Nanobody designs against a Rhodobacterales S-adenosylmethionine decarboxylase proenzyme

Target sequence: MTQFDPQIALGQHVIADFCGADHLVDPIPAKAIFAQAAKAAGAELLEIKLHDFGDRAGFTGVALLAESHISVHTWPEHAYAAIDIFMCGDCDPMRSLDVLRAYFTPAEEKLQILSRGFVMPPVLKA

Starting nanobody sequence: QVKLEESGGGLVQAGGSLRLSCAASGSTDSIASVGWFRQAPGKEREFVADIFYEFDLTYYADSVKGRFTIYRDNYKNTVYLQMNSLKPEDTAVYYCNAFDDDDTKLYWGQGTQVTVSS

This is the structural model for those sequences.
């Protein structure tokens, strides 16, 4: 019994937990990192919004893309970064993850990869 | 507006070395990072390495880690990619890019060909 086929999904969502990560305090490189990560996936960067929590408490940020988004939220006190990469079209979000991994250098990561935007196959009329 | 010019590409035997250069000119005051991508025939561009100007922070794709080194010359406004232990798989056109923090854009060079013979 199959109601939807993942091959028809509109996008791919990568949810990554970066554990034992580095570079979690200083938000200044994050704009460049988002730009490089978007390009690596074949996505078009539209806008970046960052928020520095101050006092070495970490940062949160989002890159808005024509194809959807990339987000990062850091917890330096736990050596942890939460990462979301959602993209549609011909983009490859795993290439963005490669850039983020290269920058944040997690000792351990956990990934969930989800297909989203399921569409029903065309219904034939009788 | 930033202009980038790559140089240093060429033909080299497997196991050999090359050094690529990315010279920046124009409105360079707000460049925050310079990086390298490469594109092999029939493939999409892939990330290679990047240097962020604050503290000369570097990071690399897994496929080149330990073999390639990115660094810059503060006096010449030039970023280098030292490529050692080259493999035929490294054959590609190498493009540098610069991230301009003021307008949140990546600017690209024209590319330089690297060919590694087996």
């Amino acid at each position: 019994m199959t109601q939807f086929d993942p091959q028809i999904a509109l996008g791919q969502h990568v949810i990554a937990d970066f554990c034992g990560a580095d570079h979690l305090v200083d938000p200044i490189p994050a704009k460049a990192i988002f730009a490089q990560a978007a390009k690596a996936a074949g996505a078009e960067l539209l806008e970046i919004k960052l928020h520095d929590f101050g006092d070495r408490a970490g940062f949160t940020g989002v890159a808005l893309l024509a194809e959807s988004h990339i987000s990062v939220h850091t917890w330096p006190e736990h050596a942890y970064a939460a990462i979301d990469i959602f993209m549609c079209g011909d983009c490859d979000p795993m290439r963005s993850l490669d850039v983020l991994r290269a920058y944040f250098t997690p000792a351990e990561e956990k990934l969930q990869i989800l297909s989203r935007g399921f569409v029903m196959p065309p219904v034939l009329k009788a | 507006q930033v202009k980038l010019e790559e140089s240093g590409g060429g033909l080299v035997q497997a196991g050999g070395s090359l050094r690529l250069s990315c010279a920046a000119s124009g409105s360079t005051d707000s460049i925050a990072s310079v990086g390298w991508f490469r594109q092999a025939p029939g493939k999409e561009r892939e990330f290679v390495a990047d240097i962020f100007y604050e503290f000369d922070l570097t990071y690399y794709a897994d496929s080149v880690k330990g073999r390639f080194t990115i660094y810059r010359d503060n006096y010449k406004n030039t970023v280098y990619l030292q490529m050692n232990s080259l493999k035929p798989e490294d054959t590609a056109v190498y493009y540098c890019n610069a991230f301009d923090d003021d307008d949140t854009k990546l600017y690209w060079g024209q590319g330089t060909q690297v060919t590694v013979s087996s």

The site is mostly helical. Target K31, A32, A35, Q36 and K39 run along one helix, with V99, A102 and Y103 on a helix to one side and L45 and I48 to the other. The nanobody, or binder, meets it with CDR2, CDR3 and part of its framework. Numbering is sequential along each chain, not an antibody scheme. Every structure and change in binding here is predicted; none is measured. Each design is built on and compared with the best so far, called the template, and all edits are in the binder.

The first design is F52V/F55V, in CDR2. F52 rests on target P29 and A32, while F55 grazes target D26. Basically, the pair pushes predicted binding upward, and it becomes the template. V52 keeps the contact with P29, V55 finds target I28, and binder E54 no longer sits near the like charge of target D26. Smaller side chains may let the loop settle more comfortably.

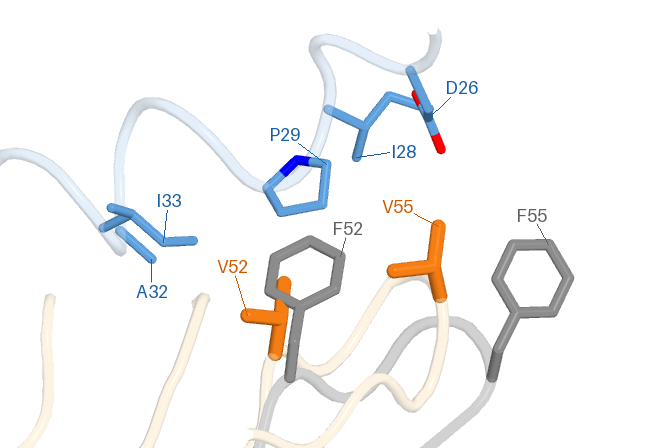
F52V/F55V near target I28, P29 and A32, with old side chains in gray, new ones in orange and target residues in blue. These views use one predicted model apiece and draw its polar contacts as dashes; a bond that most other predictions lack is treated as absent in the text.

In G35K/T104Y, the CDR1 glycine only brushes target Q36, and the CDR3 threonine lies against target L45 and I48. Following these edits, the modelled complex is far less stable. No reliable pose emerges, so contacts offer no explanation, though either larger residue could crowd the interface.

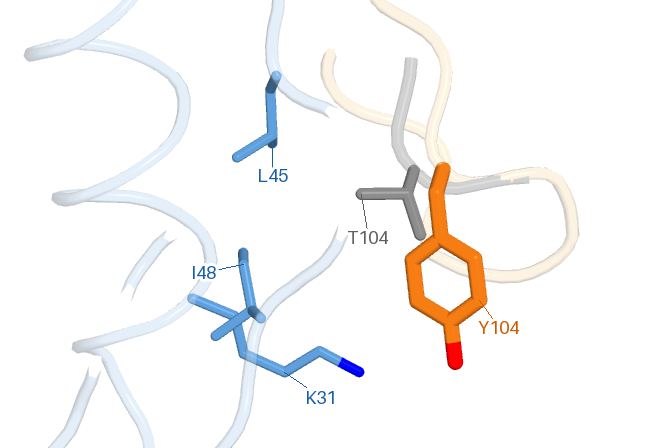
T104Y overlaid on the template's pose, with target K31, L45 and I48.

D101E/L106D alters CDR3, where D101 forms a salt bridge with target K31 and L106 leans on target A35 and K39. The change helps predicted binding and is carried forward. The pose shifts: D106 forms a salt bridge with K39, E101 trades its salt bridge for packing and a backbone hydrogen bond with K31, and framework F37 and F47 both meet K39. An acid at the lysine's charged tip and rings along its stem plausibly suit it well, although neither edit is tested alone.

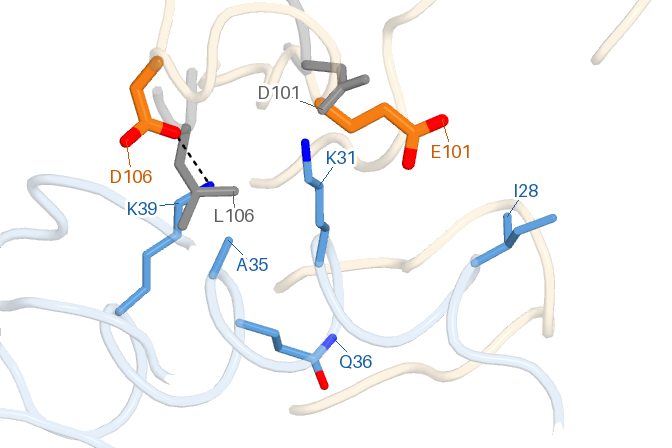
D101E/L106D with target K31, A35 and K39.

V52T/Y53F returns to CDR2. In the shifted pose V52 touches target A32, I33 and Q36, and Y53 has no lasting contact. For this variant, predicted affinity rises, making it the new template. T52 stays on A32 and Q36, and F53 remains out of contact. The gains appear nearby: binder E54 reaches target I28, binder L57 meets target I33, and binder Y59 hydrogen-bonds to target R95. Threonine keeps valine's shape and may better suit the polar Q36, but an indirect effect of F53 is also possible.

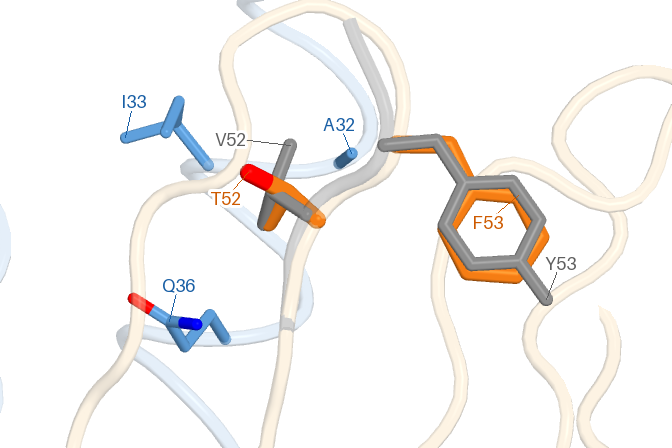
V52T/Y53F with target A32, I33 and Q36.

A32V/E101T changes binder A32 in CDR1, which just reaches the target's own A32, and E101, which lies along target K31. Set against the template, this variant is predicted to be a much weaker binder. V32 presses on the target alanine. T101 keeps the backbone hydrogen bond, but neither it nor binder F99 packs against K31, and binder E54 leaves target I28. Losing both the acid and the cover over the lysine is a likely cost.

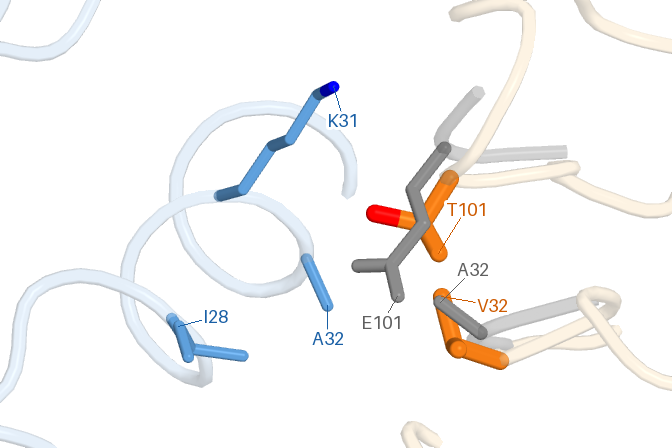
A32V/E101T with target I28, K31 and A32.

In S33N/T52H, the CDR1 serine skims target A32 and K39, and T52 sits on target A32 and Q36. The edits push predicted binding sharply downward. N33 and H52 do make new hydrogen bonds, to the backbone of target A32 and P29 respectively. However, binder D50 loses its backbone hydrogen bond with Q36 and binder F47 leaves K39, suggesting that the larger residues displace more useful contacts.

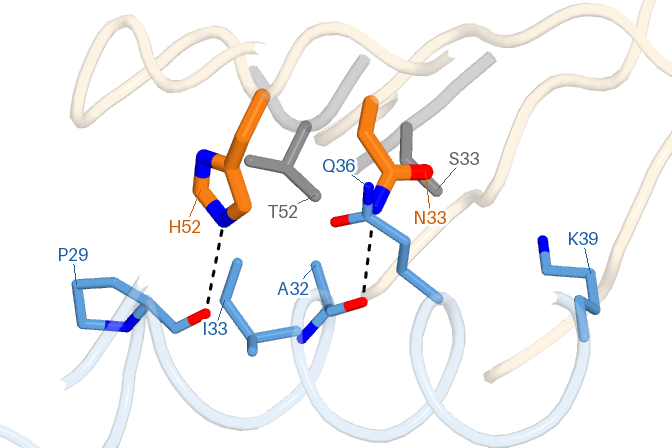
S33N/T52H with target P29, A32, Q36 and K39.

T58M/Y59R changes neighbours in CDR2. T58 hardly meets target Q36, whereas Y59 lies against target Q36, A40, D98 and V99 and hydrogen-bonds to R95 and D98. The resulting complex is predicted to be much less stable. M58 makes no steady contact, R59 touches only target V99 and A102, and binder D50 loses its hydrogen bonds to Q36. Arginine apparently cannot replace a ring and hydroxyl here, and it forms no salt bridge with D98.

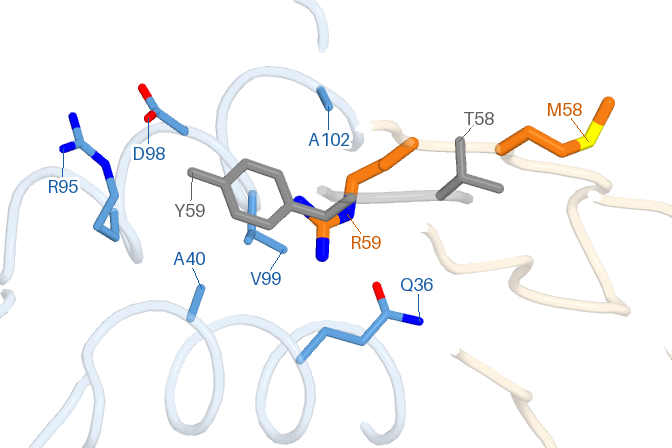
T58M/Y59R with target Q36, R95, D98, V99 and A102.

Y59R/D106S replaces the same tyrosine along with the aspartate that pairs with target K39. The change badly hurts predicted binding. The model yields no dependable pose, perhaps because anchors on both CDR2 and CDR3 are gone. Since Y59R also fares poorly with T58M, the cost of D106S itself is unclear.

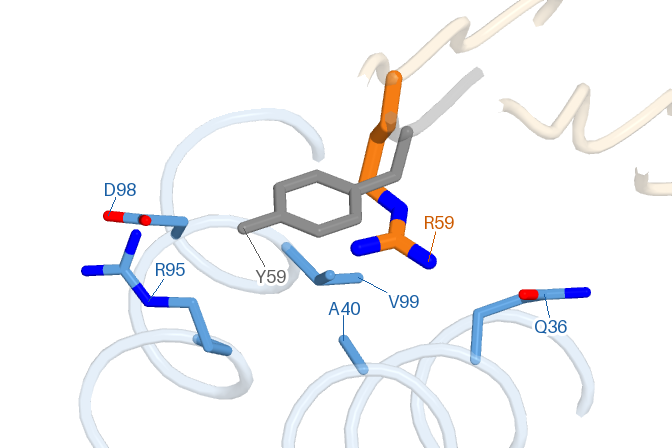
Y59R with target Q36, A40, R95, D98 and V99.

D50E/Y59N changes two CDR2 residues that meet target Q36: D50 hydrogen-bonds to it, and Y59 lies between it and target D98 and V99. Predicted affinity falls steeply, and the binder cannot be placed with confidence. Glutamate keeps the charge but may overshoot the hydrogen-bonding geometry, while asparagine lacks the tyrosine's reach.

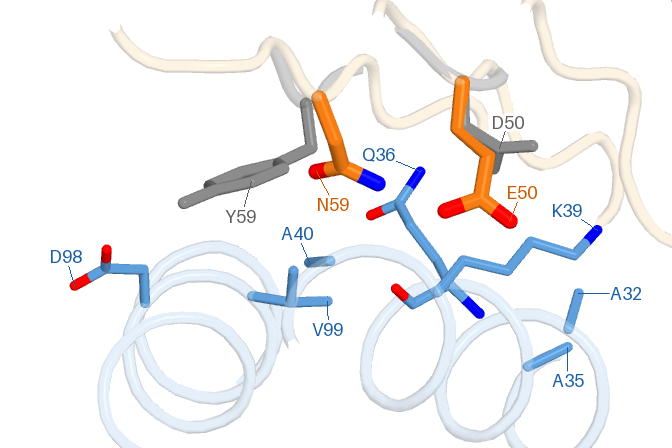
D50E/Y59N overlaid on the template's pose, with target Q36, K39, D98 and V99.

S33G/T52I again replaces the serine at the fringe of target A32 and K39 and the threonine on target A32 and Q36. The variant is expected to bind far more weakly than the template. G33 loses touch with the target. I52 keeps the threonine's partners, but binder E54 and L57 lose target I28 and I33, and binder D50 loses its backbone bond with Q36. Slight extra bulk may unseat CDR2, or glycine may loosen CDR1.

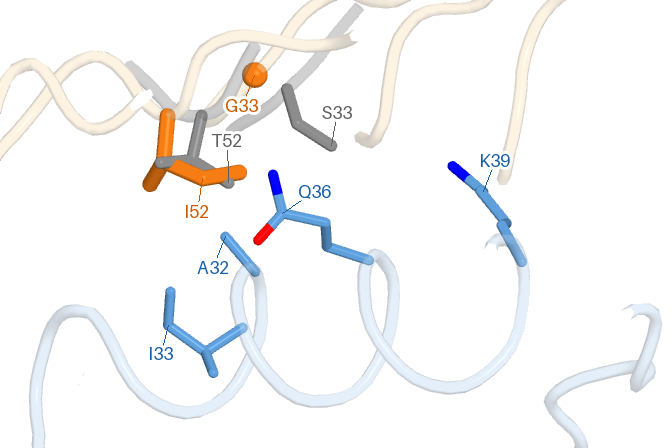
S33G/T52I with target A32, I33, Q36 and K39.

In L57W/T104F, the CDR2 leucine nestles against target I33, A102 and Y103 and makes a backbone hydrogen bond with target Q36, while T104 covers target L45 and I48. The pair drives predicted binding far downward. W57 keeps the hydrophobic partners and F104 adds target K31 and E47, yet both position 57 and binder D50 lose their hydrogen bonds to Q36. The rings may prop the binder away from the helix.

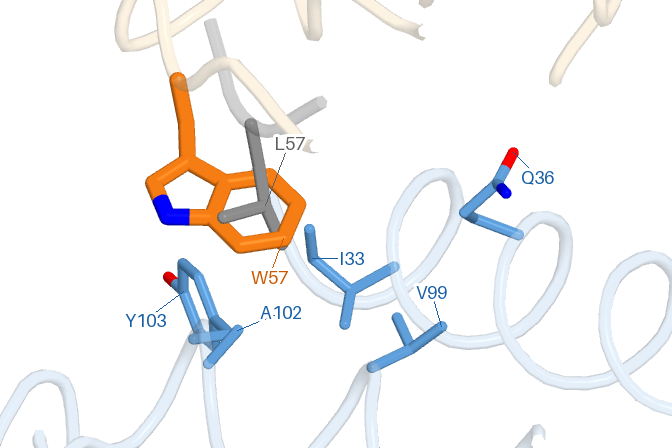
L57W with target I33, Q36, A102 and Y103.

D50L/F99D replaces the aspartate bonded to target Q36 and the CDR3 phenylalanine spread over target K31, A32, A35 and L45. With these edits, the modelled complex is far less stable and has no trustworthy pose. Both look chemically mismatched: leucine's side chain cannot hydrogen-bond, and aspartate brings charge to a largely nonpolar patch.

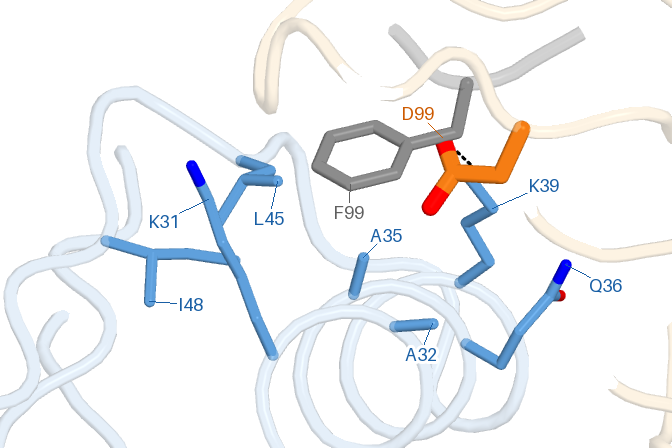
F99D with target K31, A32, A35 and L45.

N97F/D106N changes the CDR3 partners of target K39, which has a hydrogen bond with N97 and a salt bridge with D106. The change is very damaging to predicted binding, and no convincing pose is found. The lysine is probably left without adequate polar partners, though the bulk of F97 could also matter.

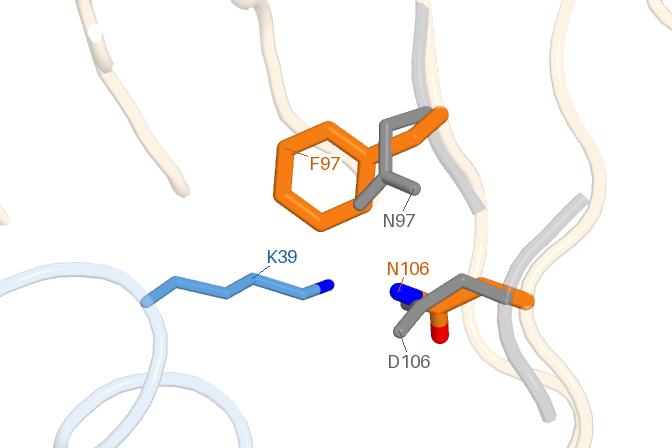
N97F/D106N overlaid on the template's pose, with target K39.

L57Y/E101W replaces the leucine on target I33, A102 and Y103 and the glutamate on target K31. Expected affinity drops far below the template's. Y57 keeps the backbone bond with target Q36 but loses A102, and binder E54 comes away from target I28 and P29. W101 touches K31 and target I48 but lacks the backbone hydrogen bond. Binder D50 gains a salt bridge with target K39, which seemingly cannot offset a poorer fit at the edges.

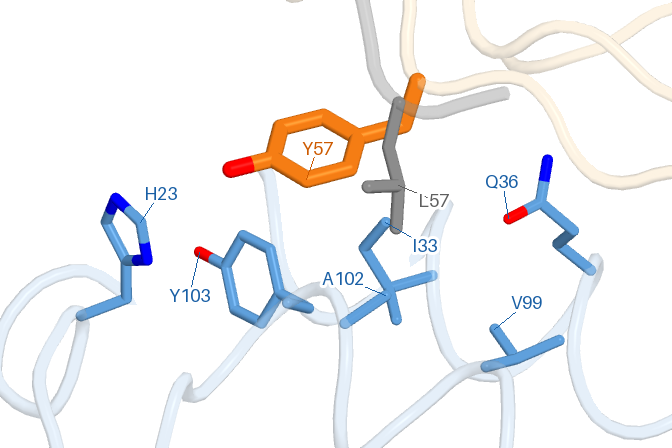
L57Y with target I33, Q36, A102 and Y103.

Y59L/T104I changes the tyrosine bonded to target R95 and D98 and the threonine on target L45 and I48. This variant is a much weaker binder in the prediction. I104 keeps the threonine's contacts, but L59 retains only target V99, and binder D50 loses its backbone bond with target Q36. The missing tyrosine is the likelier cause; hydrophobicity alone does not seem to replace it.

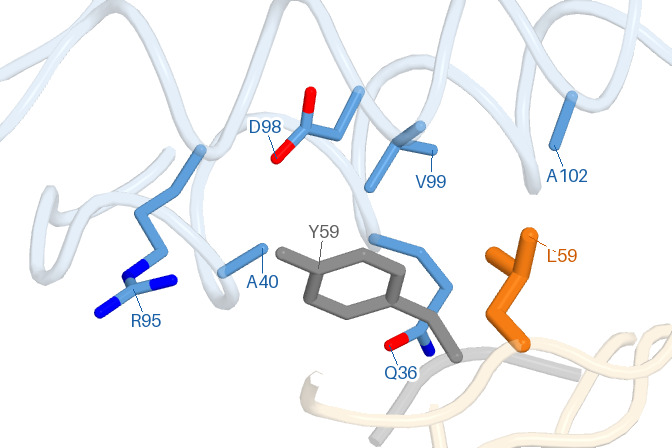
Y59L with target Q36, R95, D98 and V99.

In V55M/L57F, the valine touches target P29 and Y103, and the leucine lies on target I33, A102 and Y103. The pair pushes predicted binding downward, though not steeply. M55 adds target H23 and F57 keeps the leucine's partners, but the hydrogen bonds from position 57 to target Q36 and from binder Y59 to target R95 disappear. Added bulk again seems to disturb the seating of CDR2.

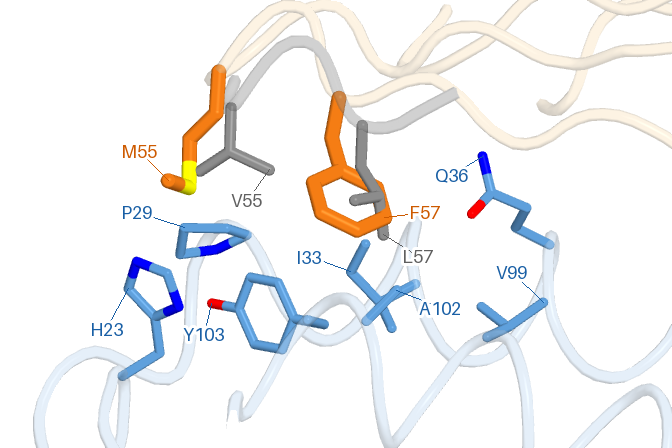
V55M/L57F with target H23, P29, I33 and Y103.

D50F/F99Y revisits the aspartate on target Q36 and the phenylalanine over target K31, A32, A35 and L45. The predicted complex is much less stable. F50 lies against Q36 and target V99 without hydrogen bonding, and Y99 exchanges K31 for target I48. Binder S33 picks up a hydrogen bond to Q36, but this apparently does not make up for the aspartate.

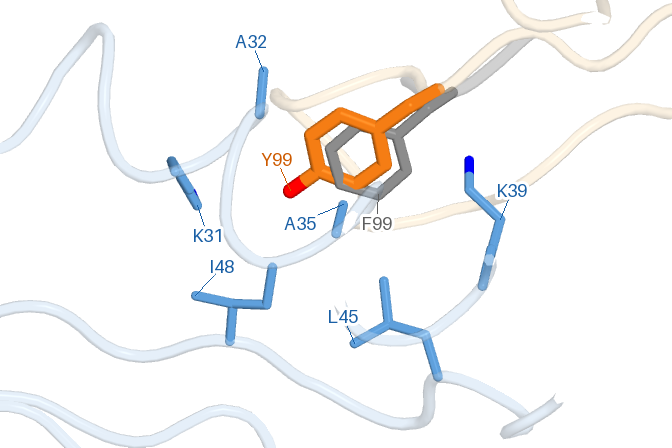
F99Y with target K31, A35, L45 and I48.

The best design overall is the template established by V52T/Y53F, which carries F52T/Y53F/F55V/D101E/L106D relative to the start. It is predicted to bind far better than the starting nanobody, and its interface is modelled with confidence.

Final sequence: QVKLEESGGGLVQAGGSLRLSCAASGSTDSIASVGWFRQAPGKEREFVADITFEVDLTYYADSVKGRFTIYRDNYKNTVYLQMNSLKPEDTAVYYCNAFDEDDTKDYWGQGTQVTVSS

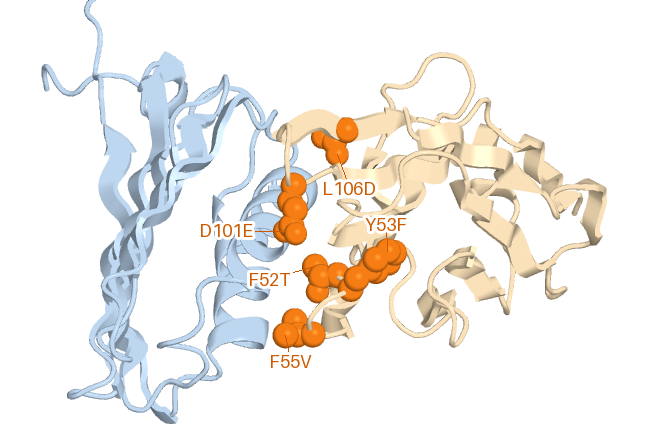
The whole final complex, with the target in pale blue, the binder in pale orange and side chains that differ from the start as orange spheres.

The predictions favor a binder organized around target Q36 and K39, with the caution that every edit is tested as part of a pair. For Q36, they favor a short hydrogen-bonding acid at binder position 50 and a small residue, threonine, at 52. For K39, they favor aspartate at 106 and asparagine at 97, supported by framework F37 and F47. Binder position 59 suits tyrosine, whose ring and hydroxyl serve the patch around target R95, D98 and V99. Position 99 suits phenylalanine over target A32 and A35, and 101 suits glutamate along target K31.

At the edges, the predictions favor modest side chains: valine at binder position 55, leucine at 57 and threonine at 104. They argue against aromatic rings at 57 or 104, enlarging 52, replacing D50 or Y59, and stripping K39 of its polar partners. Extra contacts repeatedly fail to improve predicted binding when they come at the expense of the hydrogen bonds to target Q36.